# Residue Replacements in a Nanobody Modelled Against a Gammaproteobacterial DNA-Binding Protein

The target is a DNA-binding protein from Gammaproteobacteria.

Target sequence: MSIDDEIRAHLERLGVVPLLGGLIPESVTAELLGYAPSYLRRLAAAGQPPLPYVRRGNRRFYKVDDIRRFATETVG

Starting nanobody, numbered sequentially along the chain: QVQLVESGGGLVQPGGRLRLSCAASGFTDSRRNDQWYRQSPGTERELVAAIDSTRGITDYGDSVKGRFTISRDNAKTTVYLEMNSLKPEDTATYYCSAPRFLKKYWGRGTQVTVSS

All structures and binding outcomes here are computed; none has been measured.

## Design 1

N33G, A50V, D52P and K104T together — predicted call: far worse than the parent, here the starting nanobody. Binder Asn33 and Lys104 hydrogen-bond to the backbone of the target's Gly34–Ala36 loop, and binder Asp52 to target Tyr39. Three polar contacts are thus altered at once, and no reliable complex emerges.

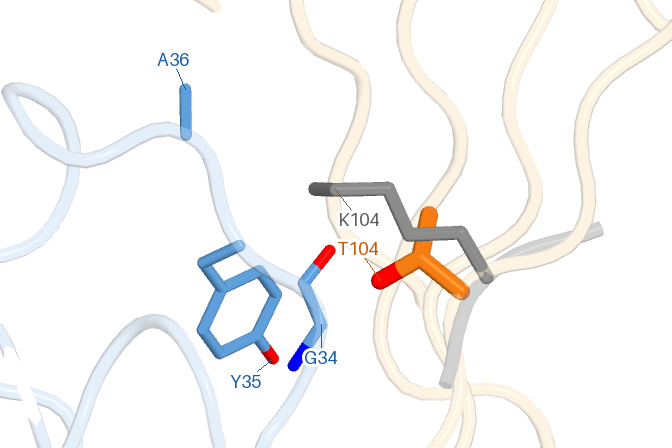
K104T beside target Gly34, Tyr35 and Ala36, with the old side chain gray, the new one orange and target residues blue. The close-ups each come from a single predicted structure, whose polar contacts are dashed; the text follows the consensus of the predictions, so the two can differ.

## Design 2

Given D29E, N33A, R55G and D59T, the variant is expected to fall far short of the parent in binding. Threonine cannot reproduce the salt bridge from binder Asp59 to target Arg42, nor glycine the hydrogen bond from binder Arg55 to target Gln48. The pose is unresolved, and no single cause can be identified.

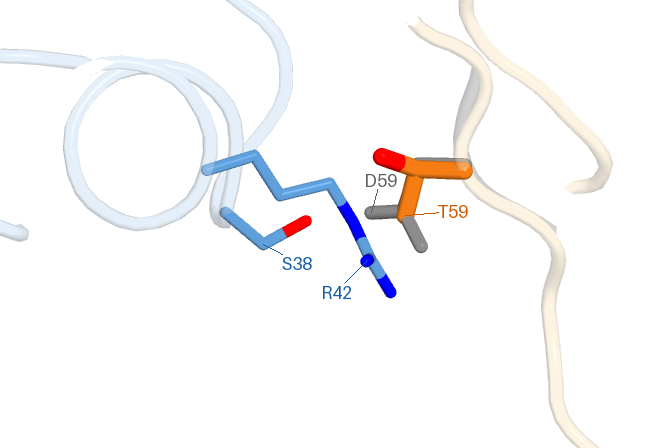
D59T, overlaid on the parent's pose, with target Ser38 and Arg42.

## Design 3

It seems from the prediction that L102V, placed in the parent, is strongly unfavorable to binding. Binder Leu102, in CDR3, rests against target Glu6 and His10 and shares a backbone hydrogen bond with target Leu32. The variant has no dependable pose. Valine branches closer to the backbone, which may compromise both reach and loop shape.

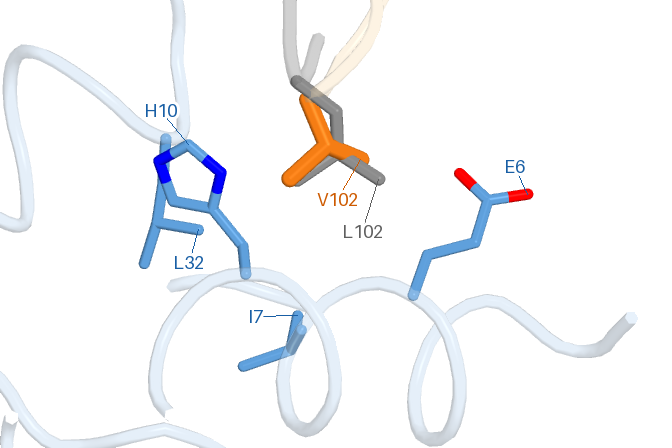
L102V with target Glu6, Ile7, His10 and Leu32.

## Design 4

Adding R31L, N33M, D52M and P99V should make predicted binding much weaker. Methionines replace two hydrogen-bonding side chains, and binder Pro99 gives up its rigid ring beside target Gly34 and Tyr35. Greasier residues may suit this partly polar surface poorly, although no credible complex is available to confirm it.

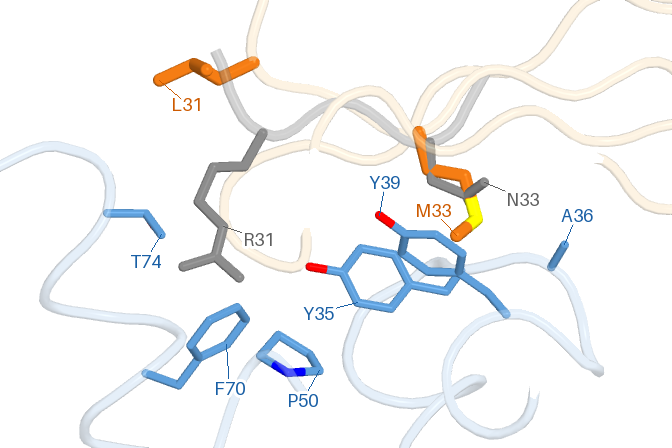
N33M and R31L, overlaid on the parent's pose, near target Tyr35, Tyr39 and Phe70.

## Design 5

N33D, D52N and I57V — predicted call: far worse. The first two replacements move a negative charge between binder positions adjoining target Tyr39, while the third shortens a side chain touching target Arg42. The binding mode becomes uncertain, and the parent's contacts do not explain why such conservative changes cost so much.

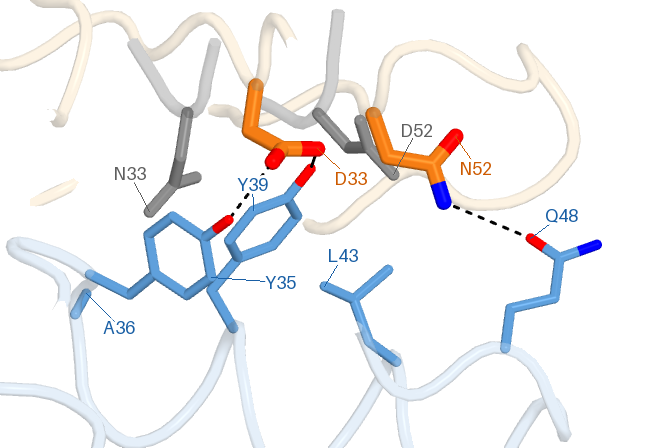
N33D and D52N near target Tyr35, Ala36 and Tyr39.

## Design 6

Given Q35Y, R100Y and F101L, the variant is expected to bind far less well than the parent. Binder Gln35 hydrogen-bonds to the backbone of target Gly34 and Ala36, while binder Phe101 occupies a hydrophobic pocket of target Ile3, Ile7, Leu32, Leu33 and Ala71. Disturbing either could explain the lack of a settled pose.

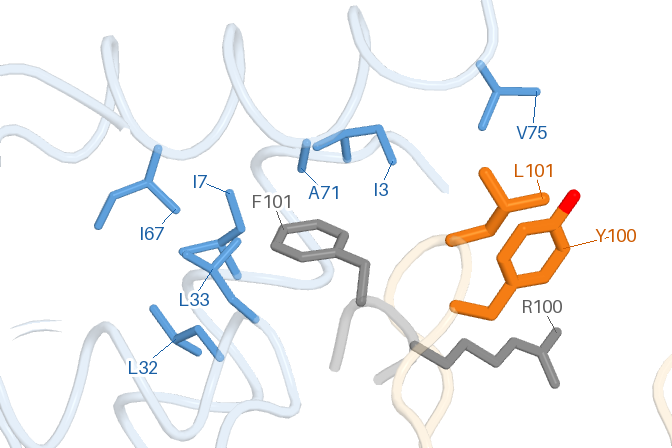
F101L and R100Y, overlaid on the parent's pose, near target Ile3, Ile7, Leu32 and Leu33.

## Design 7

The combination R32F, N33D, D52N and F101P seems, in the model, highly unfavorable to binding. Binder Asp33 hydrogen-bonds to target Tyr35 and Tyr39, and CDR2 gains backbone-mediated bonds to target Tyr39 and Arg42. Binder Pro101, however, shifts toward target Phe70, Ala71 and Thr74. Losing the pocket's isoleucines and leucines plausibly outweighs the polar gains.

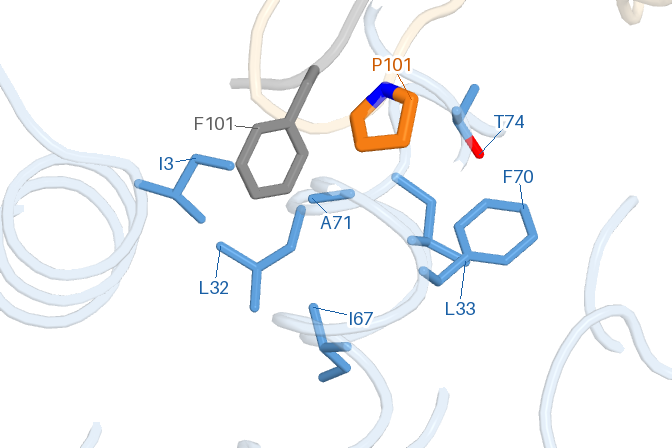
F101P with target Ile3, Leu32, Leu33, Phe70, Ala71 and Thr74.

## Design 8

Adding Q35W, P99D and K104N should greatly weaken predicted binding. All three binder positions meet the target loop around Gly34, where a bulky indole may not fit and a carboxylate could face backbone carbonyls. These remain inferences, since the variant cannot be placed with confidence.

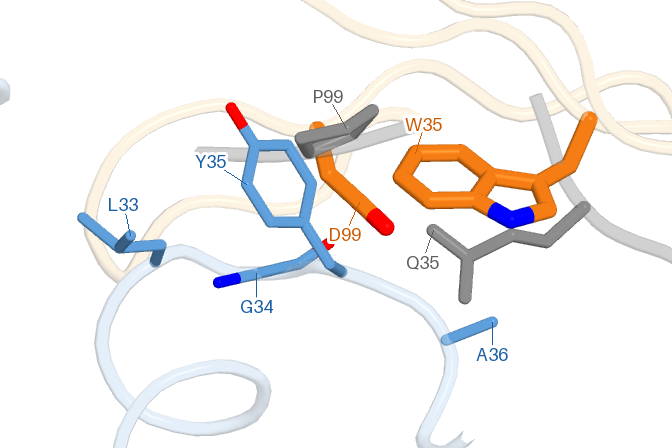
Q35W and P99D beside target Leu33, Gly34, Tyr35 and Ala36.

## Design 9

R31V, D52E and P99E — predicted call: far worse. The replacements shorten the binder side chain touching target Phe70, lengthen the acid bonded to target Tyr39 and again remove the proline beside target Gly34. No trustworthy pose distinguishes their effects, and the starting nanobody remains the parent.

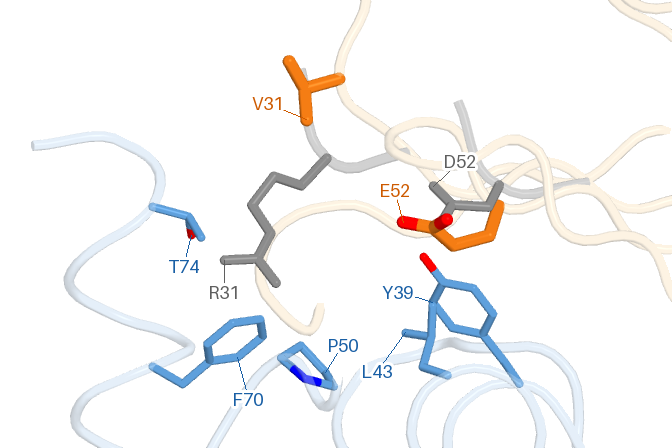
R31V and D52E, overlaid on the parent's pose, near target Tyr39 and Phe70.

## Design 10

Given N33D, D52N and K104P, the variant is expected to surpass the parent in binding. Binder Asp33 hydrogen-bonds to target Tyr35, Asn52 makes a backbone-mediated bond to target Tyr39, and Pro104 lies against target Gly34, without lysine's hydrogen bonds. Binder Gln35 and Ala50 gain contact with target Tyr39, and framework Tyr37 bonds to the backbone of target Ala36, while binder Arg55 loses its partners.

The same pair at 33 and 52 appears in Designs 5 and 7, so context evidently matters. Proline may stiffen CDR3 helpfully, but it is not tested alone. All three replacements carry forward.

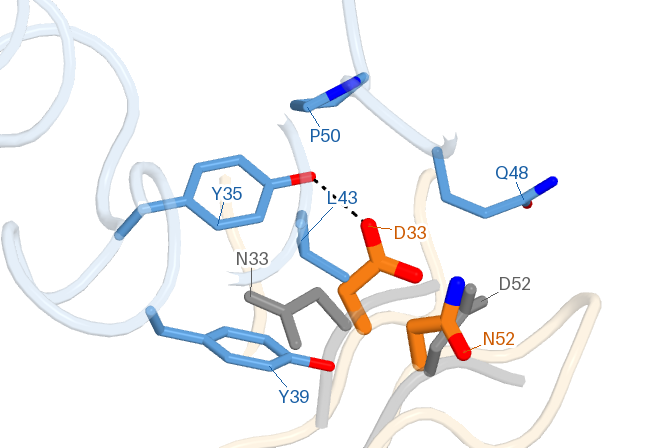
N33D and D52N, with the old binder overlaid on the new pose, near target Tyr35, Tyr39 and Leu43.

## Design 11

It seems that G56S, placed in the new parent, favors predicted binding. Binder Gly56 in CDR2 has no stable partner, whereas serine hydrogen-bonds to target Gln48, which binder Thr54 releases. Binder Asp33 also switches its hydrogen bond from target Tyr35 to Tyr39. Since bonds are largely exchanged, the benefit may come from better seating of the loops. Ser56 is retained.

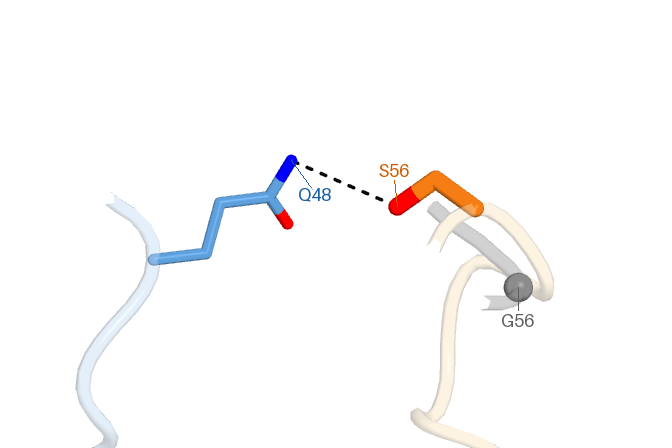
G56S with target Gln48.

## Design 12

Adding D33N, F101Y and Y105S should make modelled binding much weaker. Binder position 33 loses its charge beside target Tyr35 and Tyr39, and the ring at 101 brings a hydroxyl to the hydrophobic pocket. Binder Tyr105 has no persistent target contact to lose. The resulting complex is too uncertain to interpret.

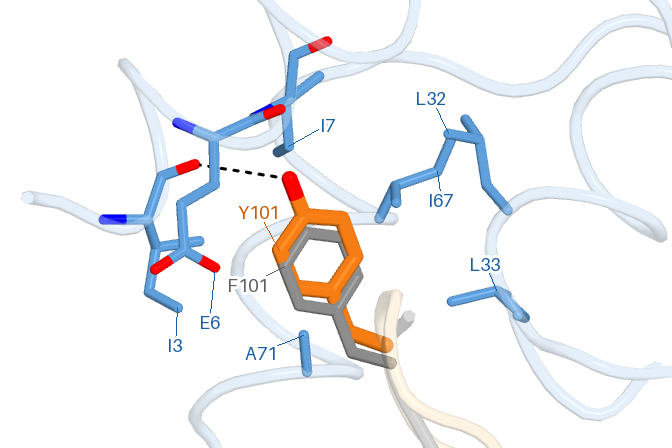
F101Y with target Ile3, Glu6, Ile7, Ile67 and Ala71.

## Design 13

F101Y alone — predicted call: worse. The binder's tyrosine hydrogen-bonds to the backbone of target Ile7 and touches target Leu33, but loses phenylalanine's contacts with target Ile3, Glu6 and Ile67. Neighboring binder Leu102 also leaves target Glu6. One hydrogen bond apparently does not repay the poorer fit in a largely nonpolar pocket.

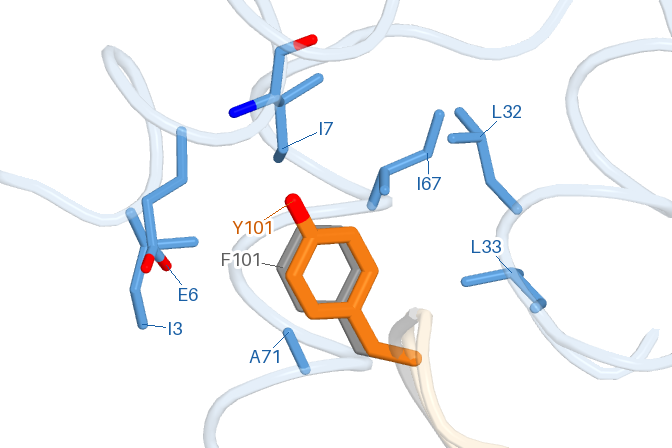
F101Y among target Ile3, Ile7, Leu33, Ile67 and Ala71.

## Design 14

Given R32Y, R55G, I57V and K103S, the variant is expected to outperform the parent in binding. Only binder position 57 touches the target steadily: valine keeps isoleucine's contacts with target Leu43 and Ala46 and exchanges Arg42 for Gln48. The other replacements remove three positive charges, possibly easing approach to a surface bearing target Arg42. Credit cannot be apportioned, and all four carry forward.

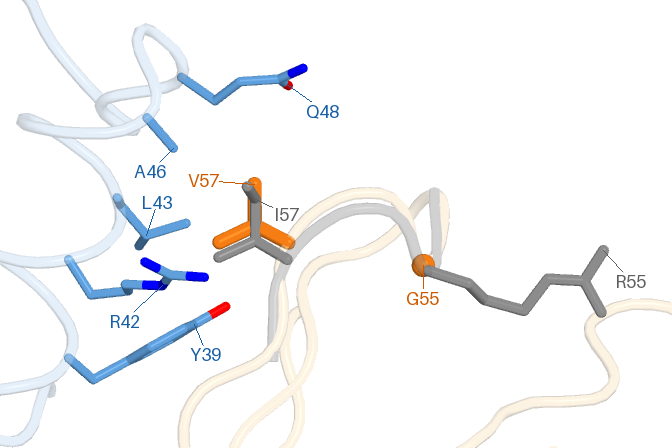
I57V and R55G near target Arg42, Leu43, Ala46 and Gln48.

## Design 15

In the prediction, P99S seems strongly unfavorable to the parent's binding. The binder's serine stays against target Tyr35 and hydrogen-bonds to the backbone of target Gly34. Yet binder Phe101 loses target Ile3, Glu6 and Ile7, while binder Arg100 moves onto target Phe70. Proline probably holds CDR3 in the shape that directs phenylalanine into its pocket.

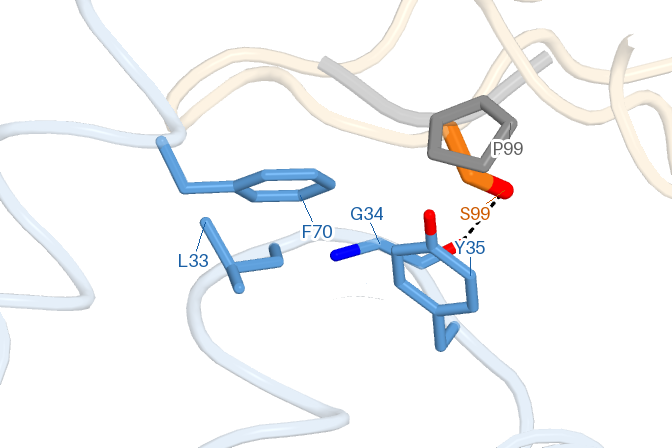
P99S with target Leu33, Gly34, Tyr35 and Phe70.

## Design 16

Adding R31K, D33N, V57F and L102I should weaken predicted binding considerably. Binder Phe57 may crowd target Leu43 and Ala46, position 33 again loses its charge, and Ile102 introduces the same early branching as valine in Design 3. Without a reliable pose, these explanations cannot be separated.

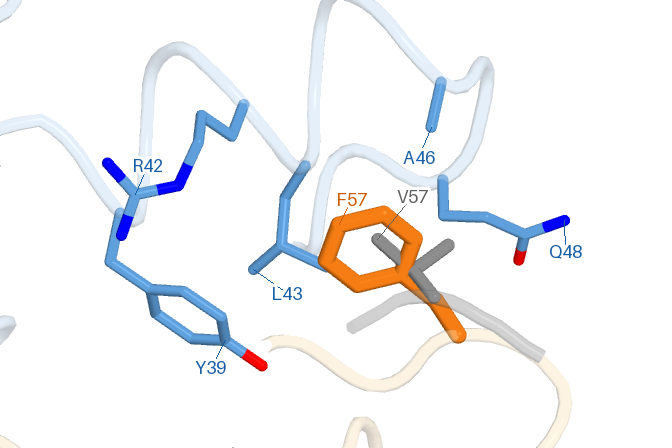
V57F near target Leu43, Ala46 and Gln48.

## Design 17

F101S — predicted call: far worse. The binder's serine only grazes target Leu32, Leu33 and Ala71, vacating most of the pocket. Binder Arg100 and Leu102 also lose their backbone hydrogen bonds to target Leu33 and Leu32, respectively. This suggests that the phenyl ring anchors the adjacent main chain as well as burying nonpolar surface.

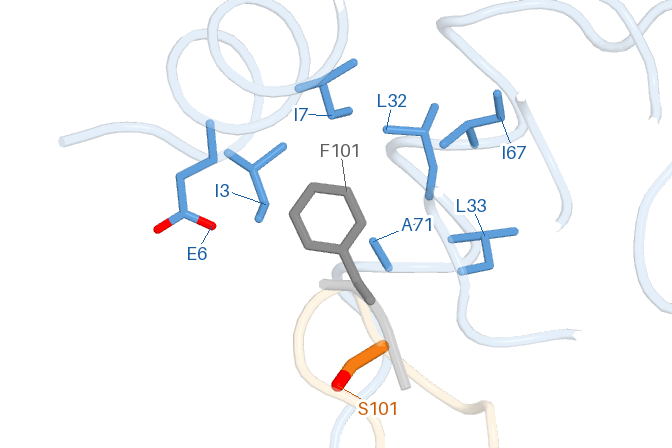
F101S with target Ile3, Ile7, Leu32, Leu33 and Ala71.

## Design 18

Given P99A, R100D and F101P, the variant is expected to bind far more poorly than the parent, and no convincing complex forms. The binder loses both the proline and the phenyl ring shown individually to matter. Its backbone bond from position 100 to target Leu33 may also be disturbed.

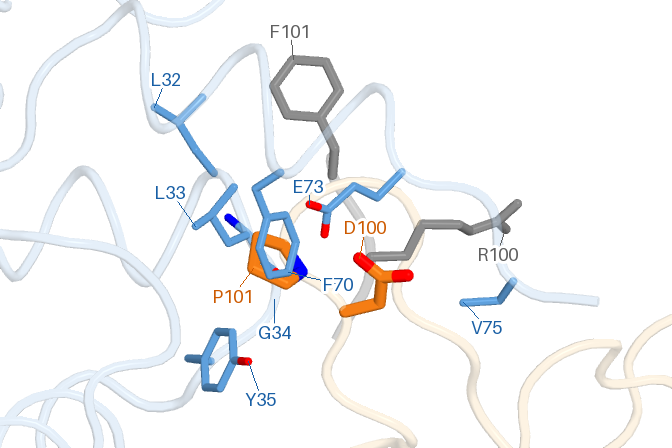
F101P and R100D, overlaid on the parent's pose, near target Leu32, Leu33 and Phe70.

## Design 19

Together, F27S, T28P, F101L and P104G seem highly unfavorable to predicted binding. Binder Leu101 reaches only target Ile3, and Gly104 merely brushes target Leu33 where proline rested on Gly34. The CDR1 replacements involve only marginal contacts with the target's C-terminus. An underfilled pocket and a looser CDR3 are plausible causes.

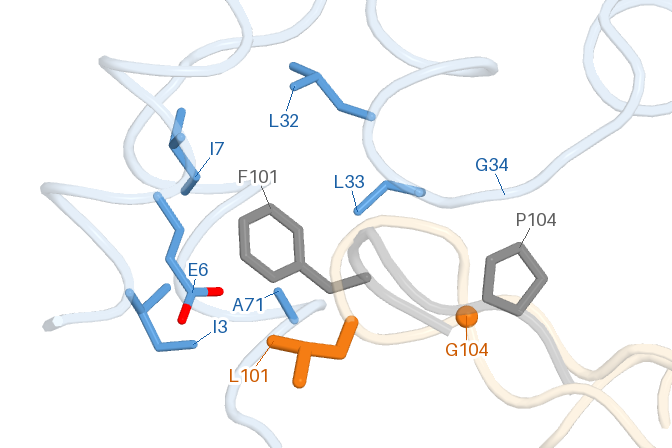
F101L and P104G near target Ile3, Ile7, Leu33 and Gly34.

## What the predictions favor

Design 14 is the best overall, with a confidently modelled interface and far better predicted binding than the start. It carries R32Y, N33D, D52N, R55G, G56S, I57V, K103S and K104P.

Final sequence: QVQLVESGGGLVQPGGRLRLSCAASGFTDSRYDDQWYRQSPGTERELVAAINSTGSVTDYGDSVKGRFTISRDNAKTTVYLEMNSLKPEDTATYYCSAPRFLSPYWGRGTQVTVSS

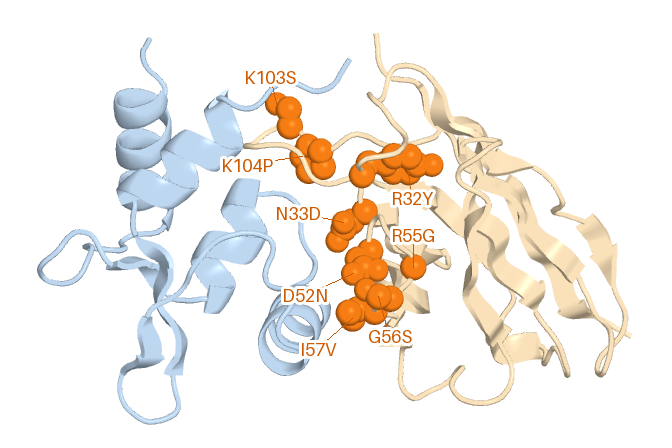
The final complex, with the target pale blue, the binder pale orange and side chains differing from the start as orange spheres.

The clearest predicted preferences lie in binder CDR3. Phe101 fills the pocket of target Ile3, Glu6, Ile7, Leu32 and Ala71, Pro99 appears to position it, and Leu102 lies along target Glu6 and His10. Backbone hydrogen bonds join binder positions 100 and 102 to target Leu33 and Leu32.

Around the target's Gly34–Ala36 loop and Tyr39, the favored binder offers hydrogen-bonding side chains at Asp33, Gln35 and Tyr37, backbone-mediated bonds at 51 and 52, and a compact Pro104. In CDR2, serine is preferred to glycine at 56, although its bond to target Gln48 does not persist in the final model. Binder Val57 meets target Leu43 and Ala46, and Asp59 rests against target Tyr39 and Arg42. Apart from Ser56, these choices are supported only in combination.

The predictions argue against smaller or more polar residues at 101, early branching at 102 and loss of proline at 99, even where the replacement offers a new hydrogen bond.